The target is an allene oxide cyclase barrel-like domain-containing protein from the Terrabacteria group, possibly represented here by a single domain.

Target sequence: MPSAVENPERQRSGQSTVVVVDYDRRVVSPADDSGISLVSTVLTEEFTGSLAGNGVADHVRVVRRDGTDTFTGIERFDGALDGRPGSFVLTAQGYTTARGVVHGRWEVVPGSATGELVGLRGHGVFTFIPECEDAGNAAANDVAERGAAADTLTYWYEAVD

Starting minibinder sequence: MKDYKKMSDEELYKEFAIEAMNEFFEYMSKIAAEEGMDYLEFAENGKLTDEQEQKIVDLYEKNNKKYKEAKAARQ

Predicted starting complex, target first:
Amino acid sequence: MPSAVENPERQRSGQSTVVVVDYDRRVVSPADDSGISLVSTVLTEEFTGSLAGNGVADHVRVVRRDGTDTFTGIERFDGALDGRPGSFVLTAQGYTTARGVVHGRWEVVPGSATGELVGLRGHGVFTFIPECEDAGNAAANDVAERGAAADTLTYWYEAVD
Amino acid sequence: MKDYKKMSDEELYKEFAIEAMNEFFEYMSKIAAEEGMDYLEFAENGKLTDEQEQKIVDLYEKNNKKYKEAKAARQ
Repeated sequence: MPSAVENPERQRSGQSTVVVVDYDRRVVSPADDSGISLVSTVLTEEFTGSLAGNGVADHVRVVRRDGTDTFTGIERFDGALDGRPGSFVLTAQGYTTARGVVHGRWEVVPGSATGELVGLRGHGVFTFIPECEDAGNAAANDVAERGAAADTLTYWYEAVD
Repeated sequence: MKDYKKMSDEELYKEFAIEAMNEFFEYMSKIAAEEGMDYLEFAENGKLTDEQEQKIVDLYEKNNKKYKEAKAARQ
């Protein structure tokens, strides 16, 4: 139903900062002769800005020998969007560059929104910038030092008859 | 004025992450305008050059260093 909600005057924009609060990485399949490994990352995130609240995400990644990857993922957000409380689910996809920067996009799963967000539709992009590669790997285990993401979204509400 | 000594590690990190992302948004908006776009159009459709990607990394590194200095001074 995207055509029913493509009126620009009904769409809103938002910006958020996302930090990782908790991180659990699991190797699903170690590298074989191709050098490719499969990795699952479960993330707990805190959003500040247009989205204010928390998210729990699970991303599955195809990781190449040079450290670049592509991924797909799912996330449930719980909090508020521009002051309206509720929750929703999104799907995401993206990639990680050689510098460790993650570029992704996501969209709201239709019908997933609750509370004052019922009817929510939308999509966004995010850029995750990794923590600076200085001084050892202690920061890899410190969630507060893993980096942050800038998240931008376009959203609107559908009627829920 | 913020009192860093009373912040948890997570609160302190979040403070500097927000500052970093505000600078990121400003930088992205500037380069988007050079392409005749607003930030959202550029974020969805534009491509960062290698130099531009390095600059966003450097910008975050600058703010991450401020965080680490504030964290160390808090003790």

Every structure and every effect on binding described here is a computational prediction, not a measurement.

## Step 1: Ile18 to Ala and Met21 to Gln

The binder's first helix receives two replacements, Ile18 to Ala and Met21 to Gln. Predicted binding is greatly reduced. Ile18 rests against the target's Thr17 and Thr48, whereas alanine only grazes Thr17. Met21 lies across target Thr17, Ala149 and Ala150; glutamine keeps the Ala150 contact and forms hydrogen bonds to Thr17 and the backbone of Ser16. These bonds apparently cannot make up for the lost nonpolar packing, although the cost cannot be divided between the replacements. The starting design remains the baseline, the best design so far.

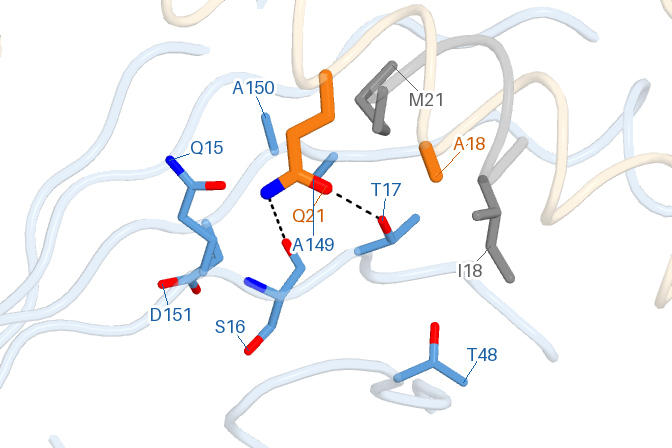
Binder Ile18 to Ala and Met21 to Gln near target Ser16, Thr17, Thr48, Ala149 and Ala150, with old side chains gray, new ones orange and target residues blue. The close-ups each come from a single predicted structure, whose polar contacts are dashed; only those that persist from model to model count as bonds in the text.

## Step 2: Tyr60 to Met

With Tyr60 to Met in its third helix, the binder is predicted to bind better. Both side chains pack against the target's Ile129, Glu131, Gly147 and Ala148, so the visible gains lie nearby. Binder Tyr13 now touches and hydrogen-bonds to target Glu131, and binder Met21 reaches target Ile129. A slender, flexible methionine may cover this patch while leaving its neighbours more room than a rigid ring does. Met60 enters the baseline.

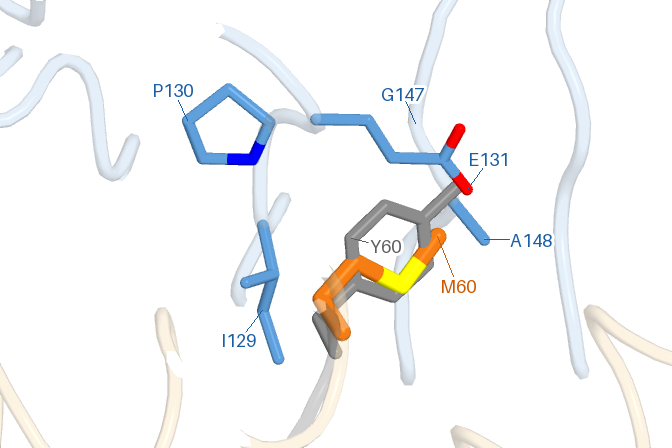
Binder Tyr60 to Met beside target Ile129, Glu131, Gly147 and Ala148.

## Step 3: Glu10 to Lys

Glu10 to Lys reverses a charge on the binder's first helix, and predicted binding is essentially unchanged. The glutamate has no persistent partner in this baseline, and the lysine merely brushes target Val21, which suggests a position at the margin of the interface. Elsewhere, binder Glu53 loses its packing and salt bridge with target Arg99 at no evident cost. Glu10 stays.

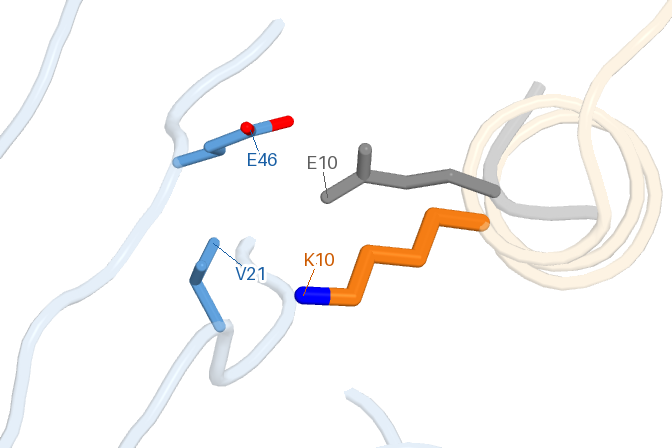
Binder Glu10 to Lys near target Val21 and Glu46.

## Step 4: Asp50 to Phe

Replacing Asp50 with Phe in the binder's third helix reduces predicted binding. The aspartate forms a salt bridge with Arg99, on a loop of the target. Phenylalanine packs against the same arginine but offers no opposite charge, and binder Glu53 also loses a hydrogen bond to target His103. Aromatic rings often pair well with arginine, yet here the charged partner appears to be worth more. The baseline keeps Asp50.

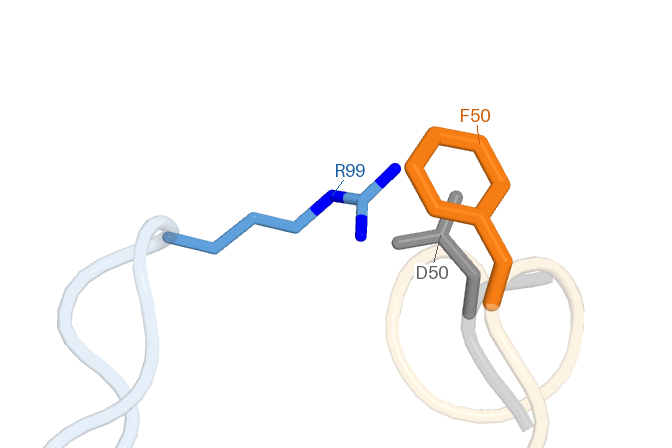
Binder Asp50 to Phe beside target Arg99.

## Step 5: Leu48 to Gln

Leu48 to Gln alters the loop between the binder's second and third helices. The variant is predicted to bind worse. Either side chain makes only glancing contact with target His103, so the direct contacts do not explain the result. Binder Glu53 lets go of target Arg99, but that also happens without penalty in step 3. The leucine may help hold the binder's own loop in place, and it is retained.

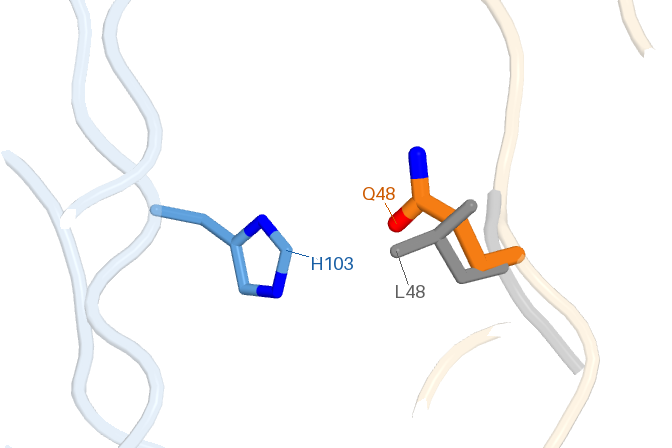
Binder Leu48 to Gln near target His103.

## Step 6: Asp50 to Gln

When binder Asp50 becomes Gln, predicted binding is reduced. The salt bridge to target Arg99 gives way to a faint contact. Farther off, binder Ala43 gains packing on target Val125, while binder Met60 withdraws from target Gly147. An aromatic and a polar substitute have now both fallen short of aspartate, and the simplest inference is that its negative charge matters. Asp50 remains.

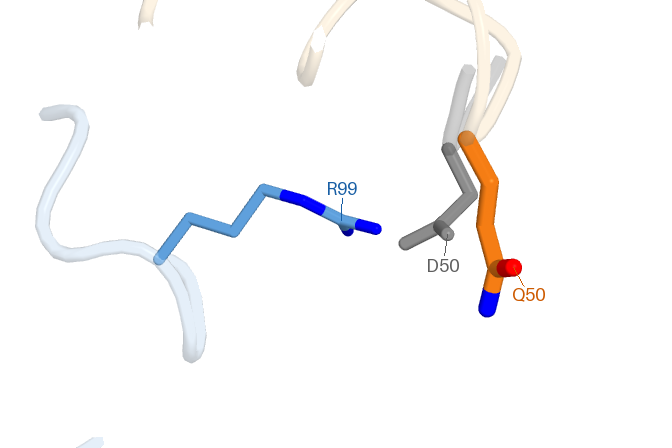
Binder Asp50 to Gln beside target Arg99.

## Step 7: Ala17 to Gly and Leu40 to Ala

This step pairs Ala17 to Gly in the binder's first helix with Leu40 to Ala in its second. The design is predicted to bind far worse. Glycine, like alanine, sits only loosely against target Thr17, Val19 and Ala148, while Ala40 gives up most of the leucine's contact with target Thr152. Binder Tyr13 and Glu53 lose their hydrogen bonds to target Glu131 and His103, respectively, though new contacts appear along the first helix. Glycine tends to destabilize helices, which may add to the loss of packing, but neither replacement is tested alone. Both are discarded.

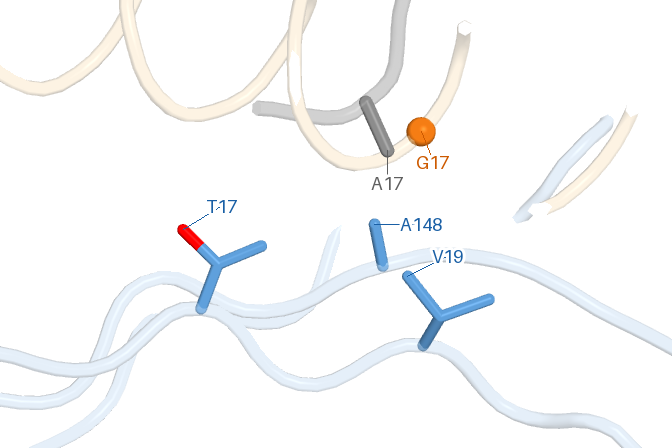
Binder Ala17 to Gly facing target Thr17, Val19 and Ala148.

## Step 8: Ile18 to Thr

Ile18 to Thr, in the binder's first helix, reduces predicted binding. The smaller, more polar threonine hardly reaches target Thr17 and Thr48, against which isoleucine packs. Binder Tyr13 also loses its hydrogen bond to target Glu131, and binder Glu53 its salt bridge to target Arg99. In this baseline, where isoleucine makes real contact, its nonpolar bulk seems to help seat the helix. Ile18 is kept.

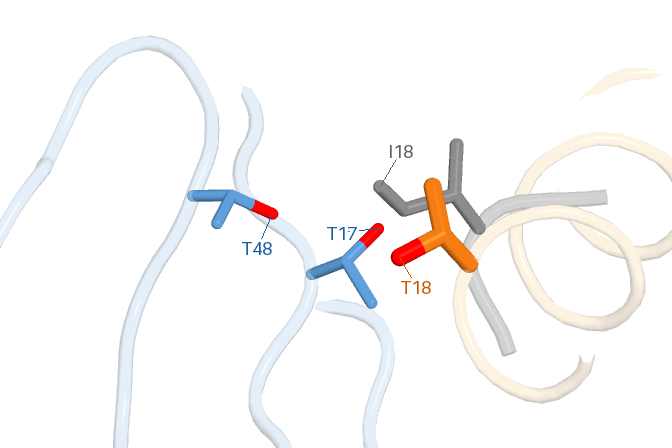
Binder Ile18 to Thr beside target Thr17 and Thr48.

## Step 9: Met60 to Asn

The binder's Met60 becomes Asn, and predicted binding is sharply reduced. Asparagine still touches target Ile129 and adds a hydrogen bond to the backbone of Pro130, but it no longer packs on Glu131, Gly147 or Ala148. The bond between binder Tyr13 and target Glu131 disappears, and contacts shift along the binder's second helix. A short polar group is probably a poor cover for this largely nonpolar patch. The baseline keeps Met60.

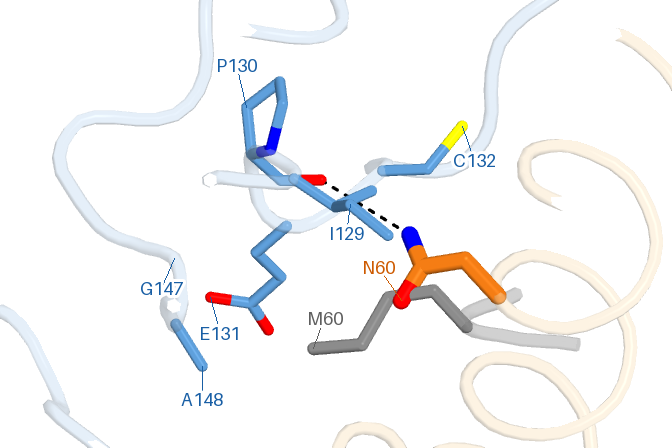
Binder Met60 to Asn among target Ile129, Pro130, Glu131, Gly147 and Ala148.

## Step 10: Leu40 to Lys

Leu40 to Lys, in the binder's second helix, leaves predicted binding about the same. Leucine packs on target Thr152; lysine instead lies against target Ser13 and hydrogen-bonds to Thr154. Elsewhere the changes are mixed, with binder Lys68 gaining a salt bridge to target Glu133 and binder Tyr13 losing its bond to target Glu131. A long side chain at position 40 can apparently find alternative partners. With no clear gain, Leu40 stays.

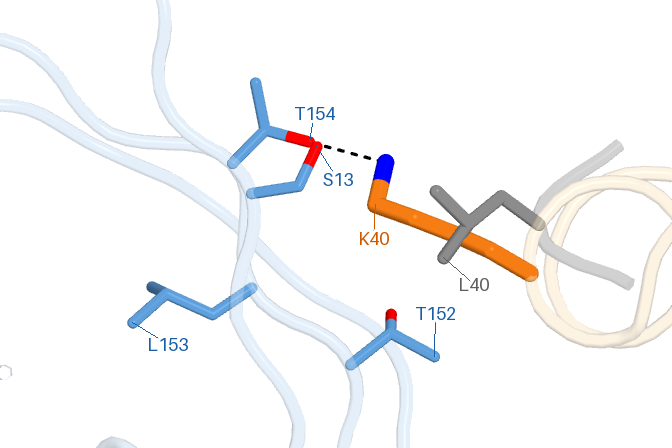
Binder Leu40 to Lys near target Ser13, Thr152 and Thr154.

## Step 11: Ala17 to Met

With Ala17 to Met in the binder's first helix, predicted binding is improved. Alanine only skims target Thr17, Val19 and Ala148, whereas methionine packs against Val19, Gly147 and Ala148. These small, nonpolar strand residues appear to leave a space that the longer side chain fills. The benefit comes even though binder Ile18 loses its packing on target Thr17 and binder Met60 cedes target Gly147. Met17 joins Met60 in the baseline.

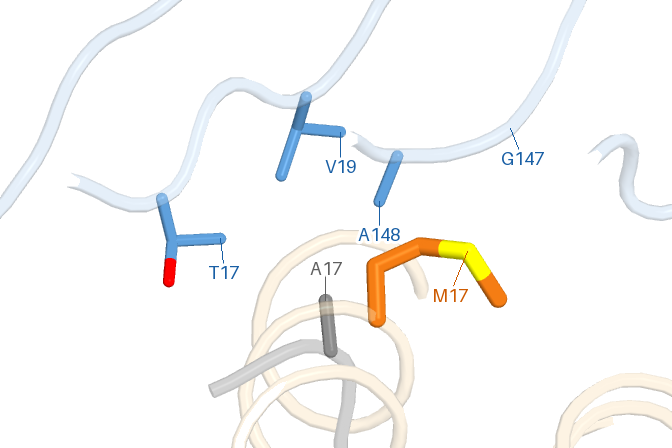
Binder Ala17 to Met facing target Thr17, Val19, Gly147 and Ala148.

## Step 12: Tyr13 to Asn

A binder carrying Tyr13 to Asn in its first helix is predicted to bind worse. The tyrosine packs against target Val19, Glu131 and Arg146, and hydrogen-bonds to Glu131 and the backbone of Gly147. Asparagine engages only Arg146, through packing and a hydrogen bond. Binder Met17, Asn64 and Tyr67 also gather around that arginine, but this seems a poor exchange for a ring that links separate stretches of the target. Tyr13 is retained.

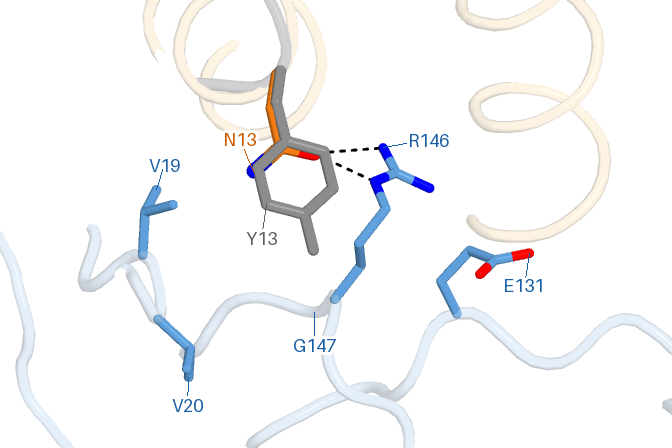
Binder Tyr13 to Asn among target Val19, Glu131, Arg146 and Gly147.

## Step 13: Met60 to Arg

Binder Met60 is changed to Arg, and predicted binding is reduced. Arginine preserves the packing on target Ile129 and Glu131 and adds contact with Pro130, including a hydrogen bond to its backbone. It forms no salt bridge with Glu131, however, and binder Tyr13 loses its bond to that residue. Binder Glu53 and Ile56 also slip off target Thr97 and Val101. Taken with tyrosine and asparagine, this suggests that position 60 prefers a flexible side chain without a polar tip. Met60 stays.

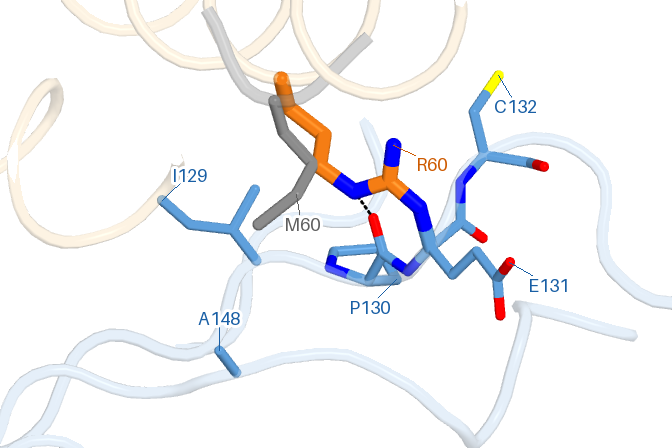
Binder Met60 to Arg beside target Ile129, Pro130 and Glu131.

## Step 14: Met21 to Leu and Leu40 to Glu

Met21 to Leu in the binder's first helix is combined with Leu40 to Glu in its second. Predicted binding is greatly reduced. Leu21 keeps the contacts with target Thr17, Ala148, Ala149 and Ala150 but falls short of Ile129. Glu40 leaves target Thr152, packs on Val125 and hydrogen-bonds to His123 and Thr154. Meanwhile, binder Met17 loses its hold on target Val19 and Gly147. The branched leucine may disturb the seating of the first helix, or the glutamate may shift the second; the pairing leaves this open. Neither is carried forward.

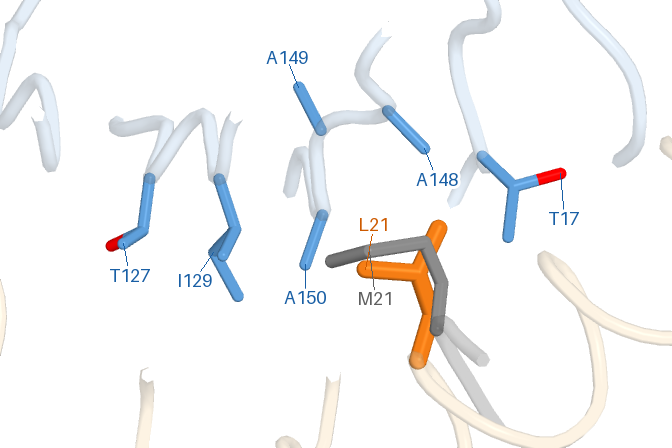
Binder Met21 to Leu over target Thr17, Ile129, Ala148, Ala149 and Ala150.

## Step 15: Ala43 to Met and Asn64 to His

Ala43 to Met in the binder's second helix is combined with Asn64 to His in its third. The design is predicted to bind better. Alanine scarcely reaches target Val125, while methionine spreads over Val125, Phe126 and Thr152. Asn64 hydrogen-bonds to the backbone of target Glu131; histidine both bonds to that glutamate and packs against it. Wider coverage of the strands and a closer fit to the loop are both plausible causes, and their shares are unknown. Both replacements enter the baseline.

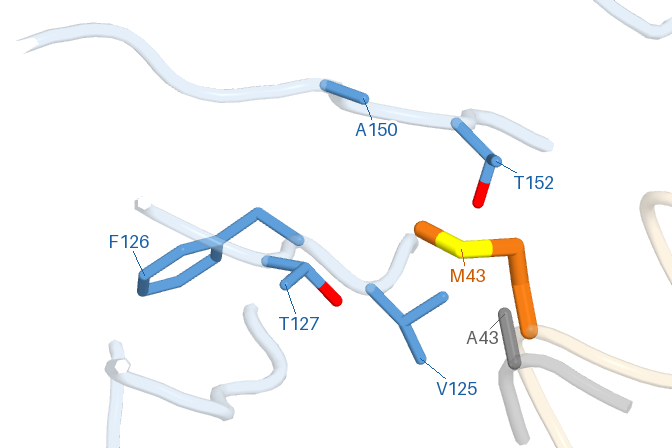
Binder Ala43 to Met against target Val125, Phe126 and Thr152.

## Step 16: Tyr13 to Asn

On the updated baseline, binder Tyr13 to Asn reduces predicted binding. This time asparagine keeps only a slight contact with target Val19, and the tyrosine's interactions with Glu131, Arg146 and Gly147 all vanish. Binder Glu10 loses a salt bridge to target Arg146, while binder His64 gains contact with target Glu133. The same outcome in two settings supports the inference that this position needs the tyrosine's reach. Tyr13 remains.

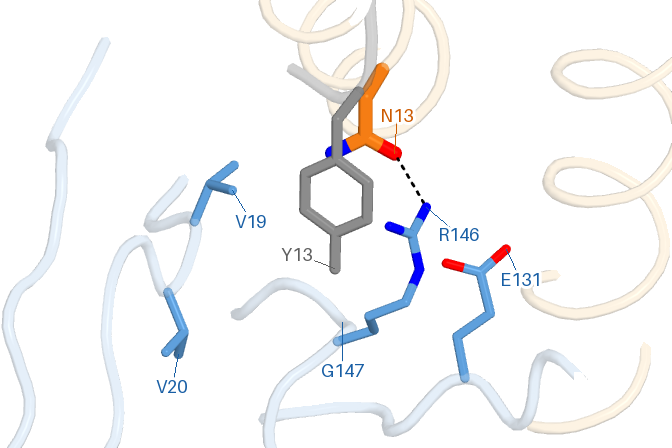
Binder Tyr13 to Asn near target Val19, Glu131, Arg146 and Gly147.

## Step 17: Lys14 to Arg

After Lys14 to Arg in the binder's first helix, predicted binding is effectively unchanged. Both residues pack against target Glu46 and form a salt bridge with it. The site seems indifferent to which long, positively charged side chain serves it. The baseline keeps Lys14.

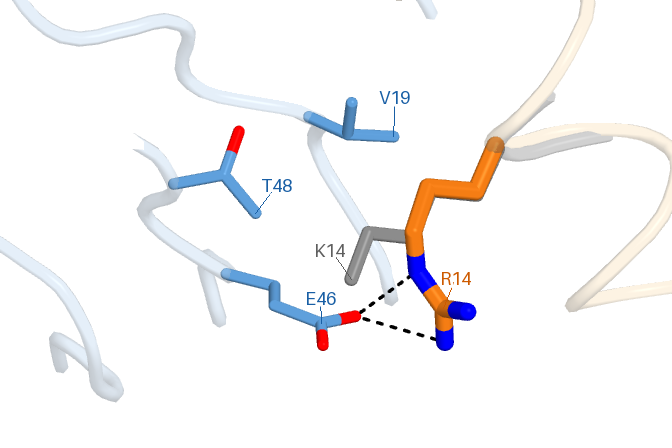
Binder Lys14 to Arg beside target Glu46.

## Step 18: Glu10 to Asp

Shortening binder Glu10 to Asp makes no clear difference to predicted binding. In this baseline the glutamate forms a salt bridge with target Arg146, whereas aspartate finds no lasting partner. The bridge probably contributes little, as is common for ion pairs exposed to water, and this agrees with the tolerance of lysine in step 3. Glu10 stays.

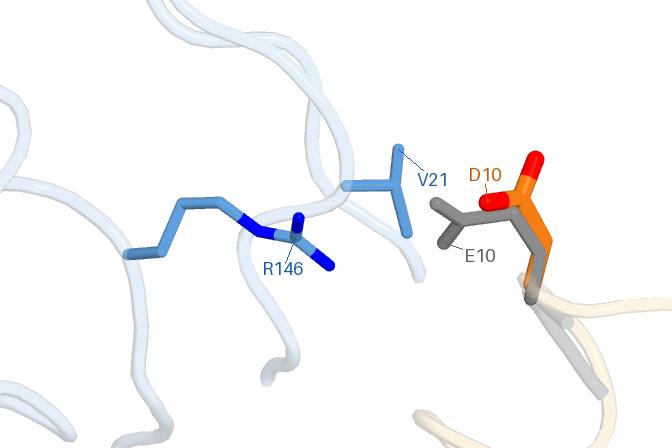
Binder Glu10 to Asp near target Val21 and Arg146.

## Step 19: Ile18 to Thr

With Ile18 to Thr on the current baseline, the binder is predicted to bind about as well as before. Isoleucine now only brushes target Thr17 and Thr48, and threonine makes no regular contact. Binder Glu10 loses its bridge to target Arg146 and lies near the like-charged target Glu46, without evident penalty. The contrast with step 8 may arise because Ile18 has less packing to lose since the arrival of its neighbour Met17. The baseline is left as it is.

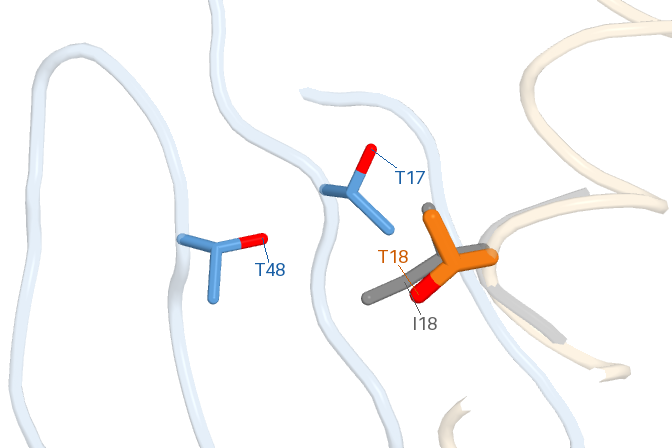
Binder Ile18 to Thr near target Thr17 and Thr48.

## The resulting design

The best design is the baseline from step 15, carrying Ala17 to Met, Ala43 to Met, Tyr60 to Met and Asn64 to His. It is predicted to bind far better than the starting design, and its interface is modelled with confidence.

Final sequence: MKDYKKMSDEELYKEFMIEAMNEFFEYMSKIAAEEGMDYLEFMENGKLTDEQEQKIVDLMEKNHKKYKEAKAARQ

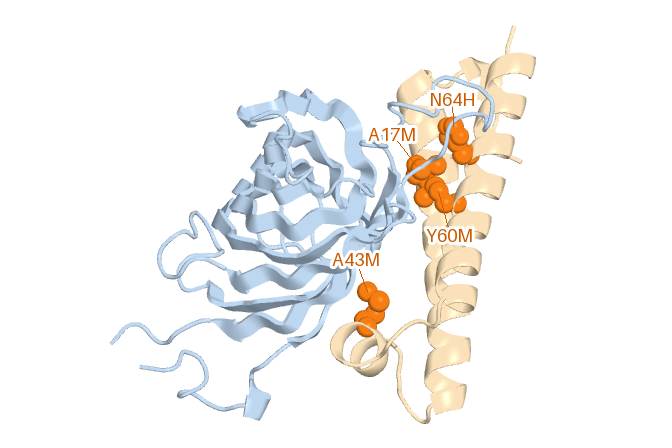
The whole final complex, with the target pale blue, the binder pale orange and the side chains that differ from the start as orange spheres.

## What this target asks of a binder

The predictions favor long, flexible, nonpolar side chains laid over the target's strands. Methionine suits binder position 17, against target Val19, Gly147 and Ala148, and position 60, against target Ile129 and Glu131. Binder Met21, over target Thr17, Ile129 and Ala148 to Ala150, and Met43, over target Val125, Phe126 and Thr152, fit the same pattern, although those positions change only in paired replacements.

Around this core, the predictions favor a few specific polar partners. Binder Tyr13 combines packing with hydrogen bonds to target Glu131 and Gly147, and binder Asp50 supplies a negative charge to target Arg99. Binder His64, supported only jointly with Met43, also engages target Glu131, while lysine or arginine at position 14 pairs equally well with target Glu46. Leu48 is best kept in the binder's loop despite its minimal contact. Position 10 is permissive, position 40 accepts lysine, and position 18 appears to need its bulk only while it packs on the target.

The replacements to avoid are those that shrink Tyr13 to a small polar residue, remove the charge at position 50 or put a polar or charged group at position 60. On this surface, a new hydrogen bond gained at the expense of existing packing is generally not predicted to improve binding.